# Editing a minibinder against molybdenum cofactor guanylyltransferase

A helical phenylalanine, flanked by strands and loops, marks this site on molybdenum cofactor guanylyltransferase from Neptunomonas. Every structure and outcome here is computed, and none is measured.

Target sequence: MKQRPLTGVILAGGMGLRVGGVDKGLMELDGAPLVQYAVELIKPYVDATVIIANRSLSAYEQFAHFVYTDKDAGYEGPLVAMATALQHSTTEWNLFLPCDTPYLSNAIIEALIAASHTHLDANVVVAHDEVRLQPLVCLVHKRTLPSLERFLSEGGRKVASWQFSQNCEVVQIVGQQSAFRNLNTPDDFC

Starting binder: MFERLREQALELVDEAEGPEISAANFSELNRLYRRAERGVATGEDERQLAELIKKIRKRVFGE

Structure prediction before any mutation:
């Protein structure tokens, strides 16, 4: 299997669901919190697990090796969370997943990792589900951090726009569109 | 002209928010954009970039 060091990062920032005041990442699906699904998925592939969150930090600490916050960055959004993760990372490559896509598969993770080995000059490897790009399901090299910080300082916020500015490898995931389903409302958890 | 096309490619990705562009078109758009950025783009690259932007806008935003 792969021996390249890899940090796995779960993006748990943003507004939580208003059910009992619990963050979306801590909402339970079939008896387990969403963030646990993401951590268990990536655990076989990474040397360290990281959660980026802007509240409930102590609650997240039981699920990952490290929890960092982006709440003091001046704005919210997934690109800021990615920058925070890269700032703390000790590995060249970093795997990112959102916390609200619990149905992602090992095959998707493996396809991204394989592409990063085939395309050695890529700085970003991002999933495409045949319908759309999935910018938060990606591998990002730490060397992109100066570019990412510059993009943010210039007012850029959209993940796909920043990824496009990089040497970006797009991996089309065939036949697994439903694996990218987001859980966004209380009904999605029933 | 080429600088304007490079800016149009960035605007396209920003406006589409990436999600509506096919994997093949995104990759090819990225390849041509990067050649322009590195200063190695040819007249053929310019023509291909202009046609690709037009094709993507038609598909994503309609005619």
């Amino acid at each position: 299997m792969k021996q390249r060091p890899l940090t796995g990062v779960i993006l748990a920032g943003g507004m939580g669901l208003r059910v009992g005041g619990v963050d979306k990442g801590l909402m339970e699906l079939d008896g387990a919190p969403l963030v646990q699904y993401a951590v268990e998925l990536i655990k076989p592939y990474v040397d360290a697990t990281v959660i980026i969150a802007n509240r409930s930090l102590s609650a997240y600490e039981q699920f990952a090796h490290f929890v960092y916050t982006d709440k003091d960055a001046g704005y919210e959004g997934p690109l800021v969370a990615m920058a925070t993760a890269l700032q703390h990372s000790t590995t060249e490559w970093n795997l990112f997943l959102p916390c609200d896509t619990p149905y992602l598969s090992n095959a998707i993770i493996e396809a991204l990792i394989a592409a990063s080995h085939t395309h050695l000059d890529a700085n970003v490897v991002v999933a495409h589900d045949e319908v759309r790009l999935q910018p938060l399901v990606c591998l990002v090299h730490k060397r992109t951090l100066p570019s990412l910080e510059r993009f943010l300082s210039e007012g850029g916020r959209k993940v796909a726009s920043w990824q496009f500015s990089q040497n970006c490898e797009v991996v089309q995931i065939v036949g697994q569109q439903s694996a990218f389903r987001n859980l966004n409302t209380p009904d999605d958890f029933c | 002209m080429f600088e304007r096309l490079r800016e149009q490619a960035l605007e396209l990705v920003d406006e589409a928010e990436g999600p509506e562009i096919s994997a093949a078109n995104f990759s090819e758009l990225n390849r041509l954009y990067r050649r322009a950025e590195r200063g190695v783009a040819t007249g053929e690259d310019e023509r291909q970039l202009a046609e690709l932007i037009k094709k993507i806008r038609k598909r994503v935003f309609g005619e």

Residues numbered up to 63 are the binder's, and higher numbers are the target's. That phenylalanine, F164, initially meets binder A9, L10 and V13 from helix 1 and F26, L29, N30 and Y33 from helix 2. Each variant is made from the working design and replaces it only if predicted to be better.

## Variant 1

Problem: Is F26P predicted to be better, worse or tied?

Solution: Far worse. F26, in helix 2, lies against target L133, F164 and V170. With proline, no reliable complex emerges, probably because it removes a large hydrophobic surface and strains the helix.

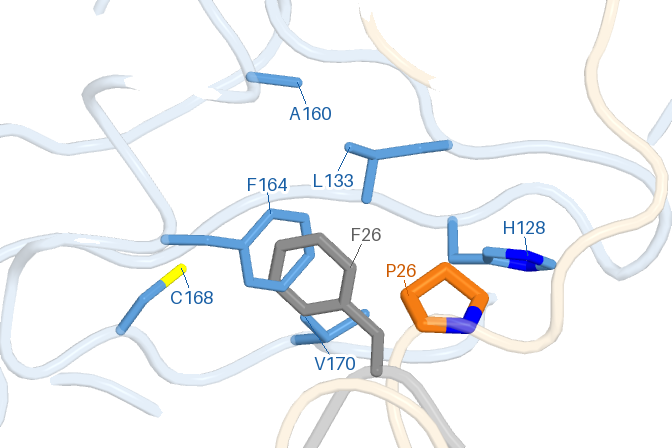
F26P near target L133, F164 and V170, with the old side chain gray, the new one orange and target residues blue. Each close-up shows one of several predicted models, with close polar atoms joined by dashes; the description keeps to bonds found in a majority of the models.

## Variant 2

Problem: How would D14A/R59Q change the interaction?

Solution: It is predicted to strengthen it. In helix 1, D14 makes a salt bridge to target K158 and a hydrogen bond to S161. Alanine keeps only the backbone hydrogen bond to K158, while V13 gains contact with A160, perhaps by settling closer. Position 59, in helix 3, has no lasting target contact either way. Neither edit can be credited alone, and both enter the working design.

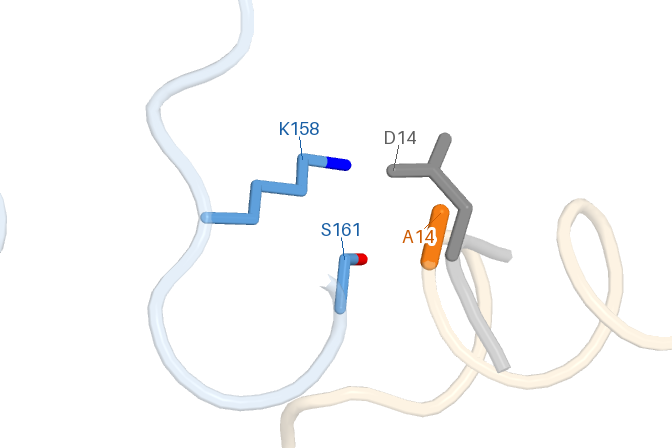
D14A beside target K158 and S161.

## Variant 3

Problem: Might A23L/F26V be expected to bind more poorly?

Solution: Yes, far more poorly. A23, in helix 2, sits against target H128 and Q172, and its backbone hydrogen-bonds to H128. The variant finds no dependable placement. Leucine may crowd that spot, or valine may underfill the space left by F26.

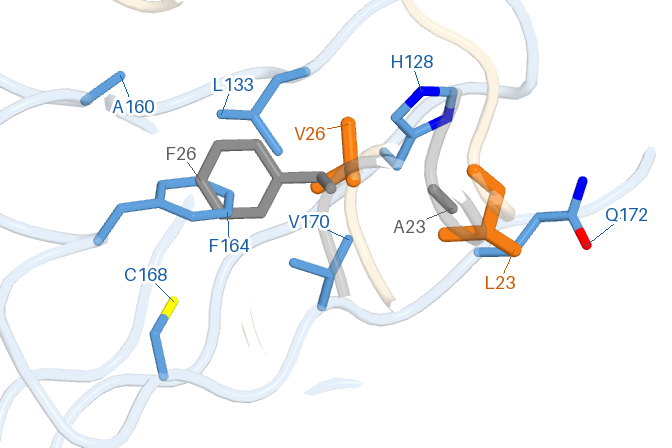
A23L/F26V near target H128, L133, F164, V170 and Q172.

## Variant 4

Problem: Tag the prediction for S27F/R34L: better, worse or tie.

Solution: Worse. On helix 2, F27 only brushes target C168, E169 and V170, where serine grazed V170. L34 keeps arginine's contact with N167 and adds Q166. Both hydrophobic side chains may remain too exposed to help.

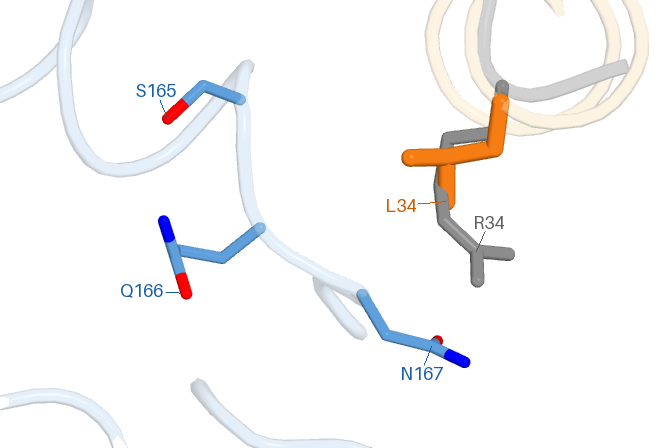
R34L beside target S165, Q166 and N167.

## Variant 5

Problem: What would E17W/A23L do to the interaction?

Solution: It is expected to weaken it greatly. Loop residue E17 rests on target K158, and A23 on H128 and Q172, but the edited binder cannot be placed reliably. The recurrence of A23L suggests crowding, though the bulky tryptophan could also be responsible.

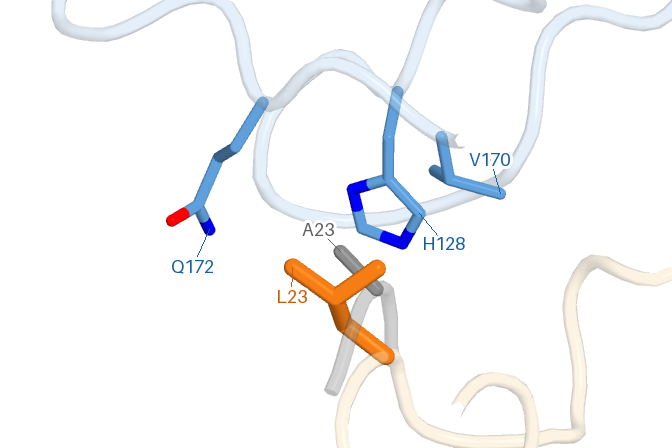
A23L near target H128, V170 and Q172.

## Variant 6

Problem: Might S27A/E37K be expected to lose affinity?

Solution: Yes, poorer binding is expected. On helix 2, alanine gives up serine's faint contact with target V170, and position 37 grazes S165 with either charge. These marginal contacts do not explain the decline.

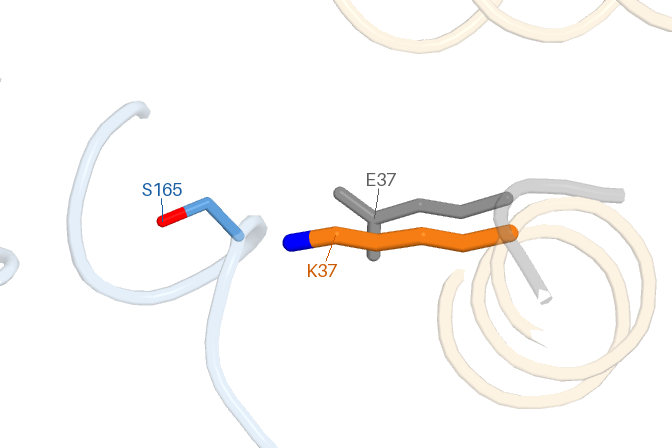
E37K beside target S165.

## Variant 7

Problem: Is the prediction for N25E better, worse or a tie?

Solution: Worse. The edit adds a negative charge to helix 2, but neither side chain holds a contact with the target, so the cause is unclear.

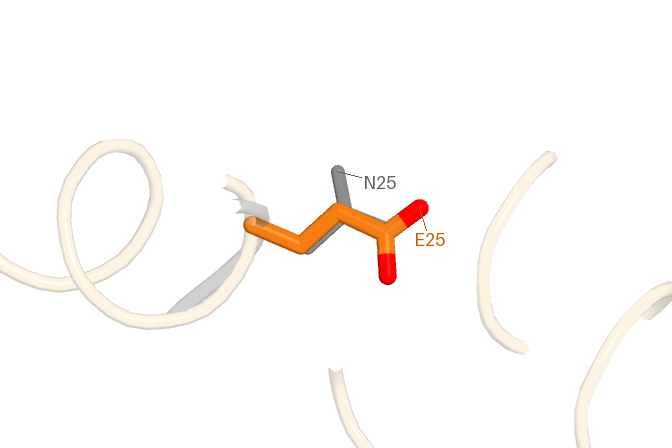
N25E, with no target residue near enough to draw.

## Variant 8

Problem: How would S22N affect the interaction?

Solution: It is predicted to weaken it. Both residues merely skim target H128 from the loop. Serine often caps the start of a helix and may suit the entry to helix 2, though the contacts cannot confirm this.

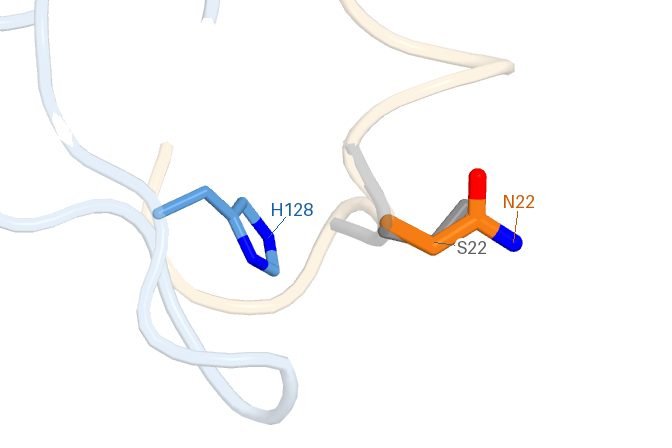
S22N beside target H128.

## Variant 9

Problem: Might N30F be expected to bind less well?

Solution: Yes, much poorer binding is expected. From helix 2, N30 hydrogen-bonds to the target backbone at F164 and Q166. Phenylalanine contacts F164 and C168 but cannot make those bonds, and F26 loses F164 and V170. The ring probably both strands polar backbone groups and displaces its neighbor.

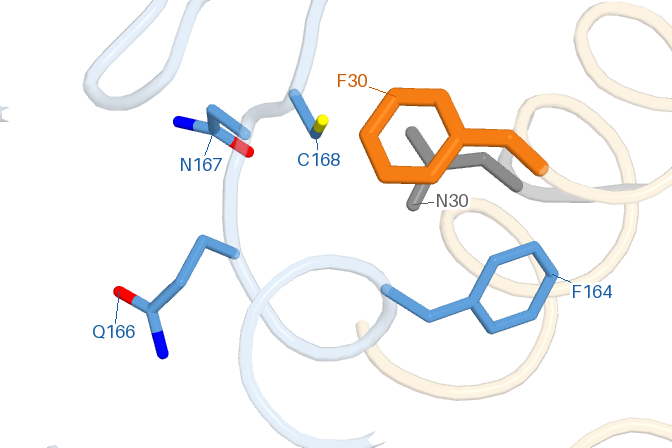
N30F among target F164, Q166, N167 and C168.

## Variant 10

Problem: Label the prediction for I21V/A23T: better, worse or tie.

Solution: Far worse. Loop position 21 keeps its backbone hydrogen bond to target H128. T23 hydrogen-bonds to H128 and Q172 and adds contact with V170, so lost contacts are not the explanation. Branched threonine may fit the helix awkwardly, or the shorter valine may support the loop less well.

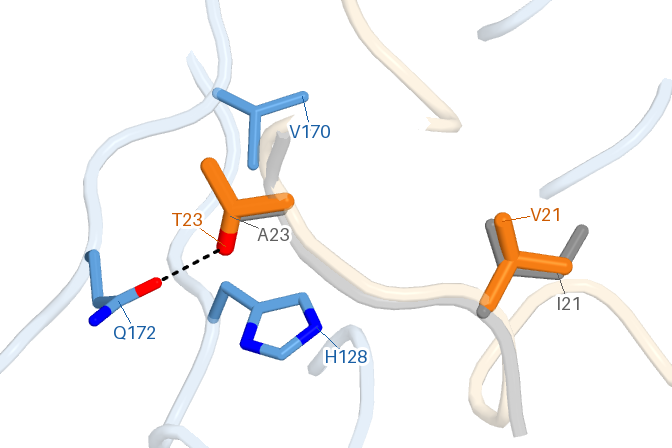
I21V/A23T near target H128, V170 and Q172.

## Variant 11

Problem: How would A14F alter the interaction?

Solution: It is expected to weaken it. The backbone bond to target K158 survives, the ring leans on that lysine, and E17 gains a salt bridge to it. However, V13 loses A160, suggesting that bulk holds helix 1 away.

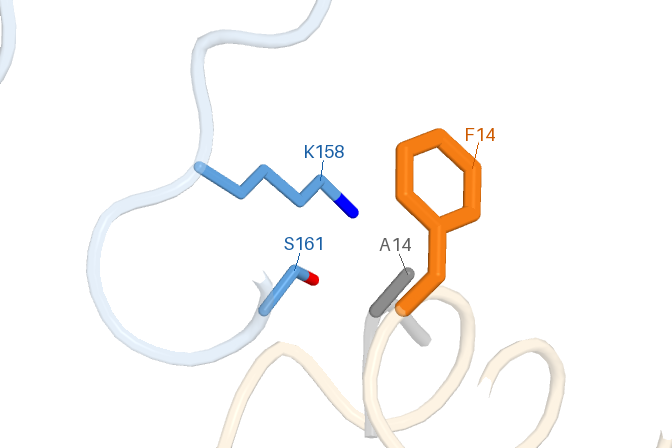
A14F beside target K158 and S161.

## Variant 12

Problem: Might A9D/A14E be expected to bind more poorly?

Solution: Yes, it should. Aspartate abandons alanine's contact with target F164, and E14 only grazes K158, without the backbone bond. The binder shifts: V13 leaves A160 and F164, while L12 meets K158 and A160. A charge probably suits the aromatic face poorly, though either edit could drive the shift.

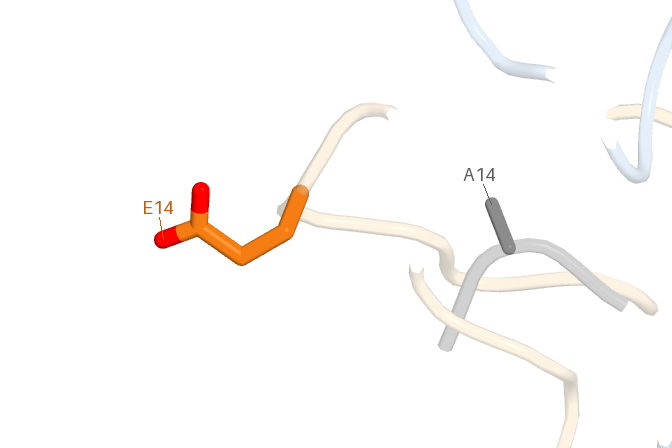
A14E, with the old binder overlaid on the new pose and no target residue near enough to draw.

## Variant 13

Problem: Is A14K/E17I predicted to be better, worse or tied?

Solution: Worse. K14 loses the backbone bond and only brushes target K158 and S161. Position 17 moves from K158 to A160, which V13 loses. Swapping a nearby negative charge for a positive one may be unfavorable beside K158.

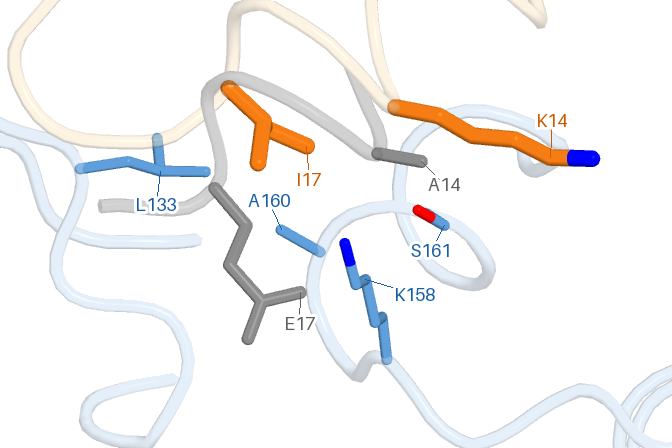
A14K/E17I near target L133, K158, A160 and S161.

## Variant 14

Problem: What would A9F do to the interaction?

Solution: It is predicted to weaken it sharply. The new ring still meets target F164, but L10 and L29 no longer do, and A14 loses its bond to K158. The larger side chain seems to wedge its neighbors away.

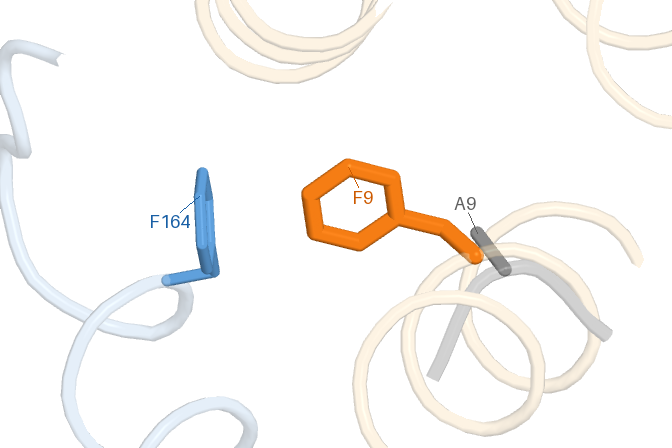
A9F against target F164.

## Variant 15

Problem: Might R34Y be expected to lose affinity?

Solution: Yes, weaker binding is expected. Tyrosine keeps target N167 and adds Q166, while Y33 gains S165. The added contacts leave the result unexplained, though this polar rim may prefer a flexible, charged side chain.

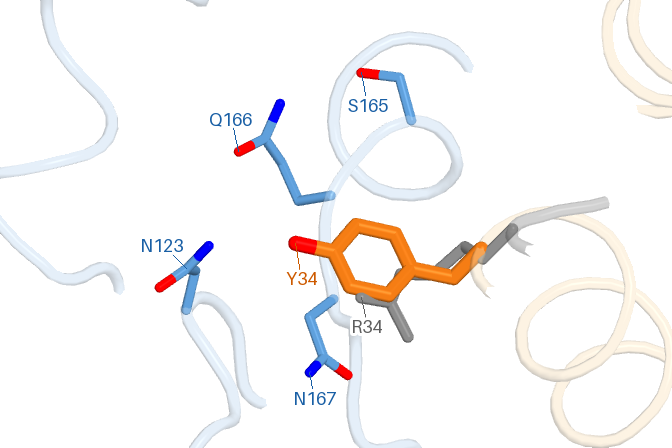
R34Y beside target S165, Q166 and N167.

## Variant 16

Problem: Tag the prediction for F26L/L29F: better, worse or tie.

Solution: Far worse. L26 retains target L133 and F164 but misses V170, and position 29 still meets F164. A9 loses F164, and N30 trades its bonds to the F164 and Q166 backbone for one to C168. Relocating the ring along helix 2 apparently distorts the fit.

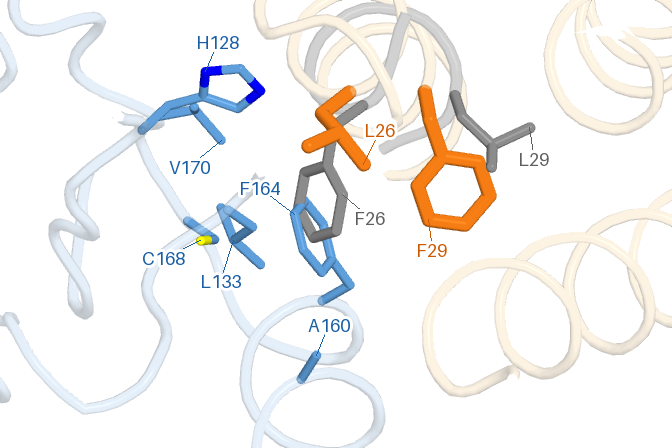
F26L/L29F near target L133, F164 and V170.

## Variant 17

Problem: How would P19S change the interaction?

Solution: It is predicted to strengthen it. Both residues only graze target R132, so direct contact does not explain the gain. Serine may free the loop from proline's rigid geometry. P19S joins the working design.

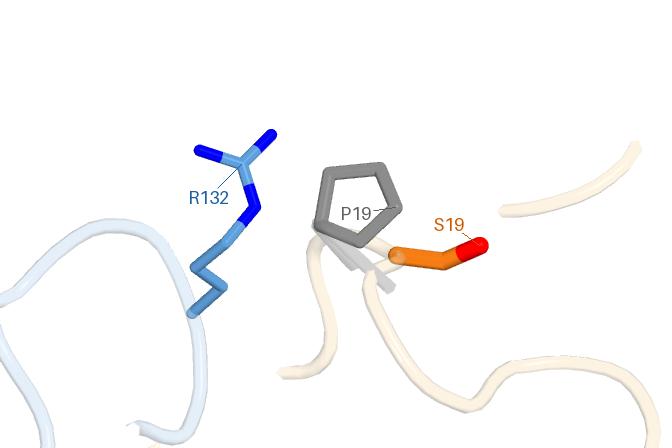
P19S beside target R132.

## Variant 18

Problem: Might Y33I be expected to bind more poorly?

Solution: Yes, far more poorly. Y33, in helix 2, lies against target F164, which isoleucine hardly reaches. A9 and L29 also lose F164, and A14 loses its bond to K158. The broad ring probably helps hold this cluster together.

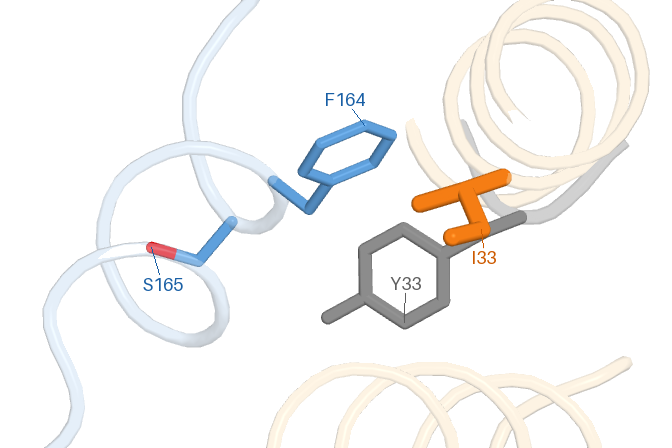
Y33I near target F164 and S165.

## The final design

The best design is variant 17, carrying D14A/P19S/R59Q. It is predicted to bind far better than the start, with a confidently modelled interface.

Final binder: MFERLREQALELVAEAEGSEISAANFSELNRLYRRAERGVATGEDERQLAELIKKIRKQVFGE

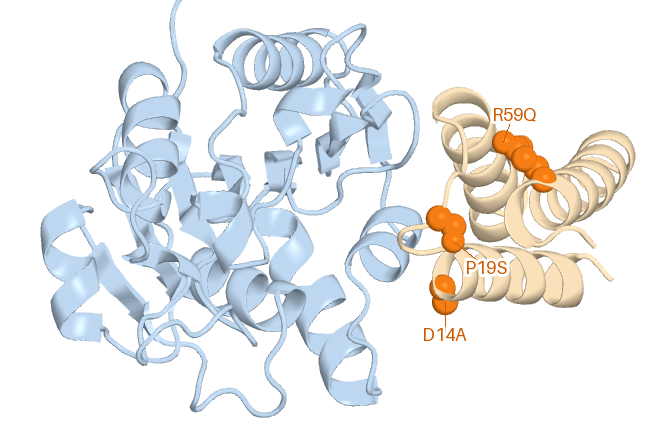
The final complex, with the target pale blue, the binder pale orange and side chains that differ from the start as orange spheres.

## What the target wants

The predictions favor a fitted enclosure around target F164: small A9, aliphatic L10, V13 and L29, and aromatic F26 and Y33, with F26 also reaching L133 and V170. N30 supplies an amide for the target backbone at F164 and Q166.

They also favor alanine at 14 beside target K158 and at 23 beside H128, though edits at 23 are only tried in pairs. Between these, serine is preferred to proline at 19, in a loop where E17 meets K158, E20 pairs with R132, and the G18 and I21 backbones bond to R132 and H128. At the rim, polar S22, N25 and R34 fare better than their tested replacements.

Avoid bulk at 9, 14 and probably 23, shrinking the rings at 26 or 33, and a hydrophobic ring at 30. Extra contacts alone do not improve predicted binding, particularly when they disturb the packing around F164.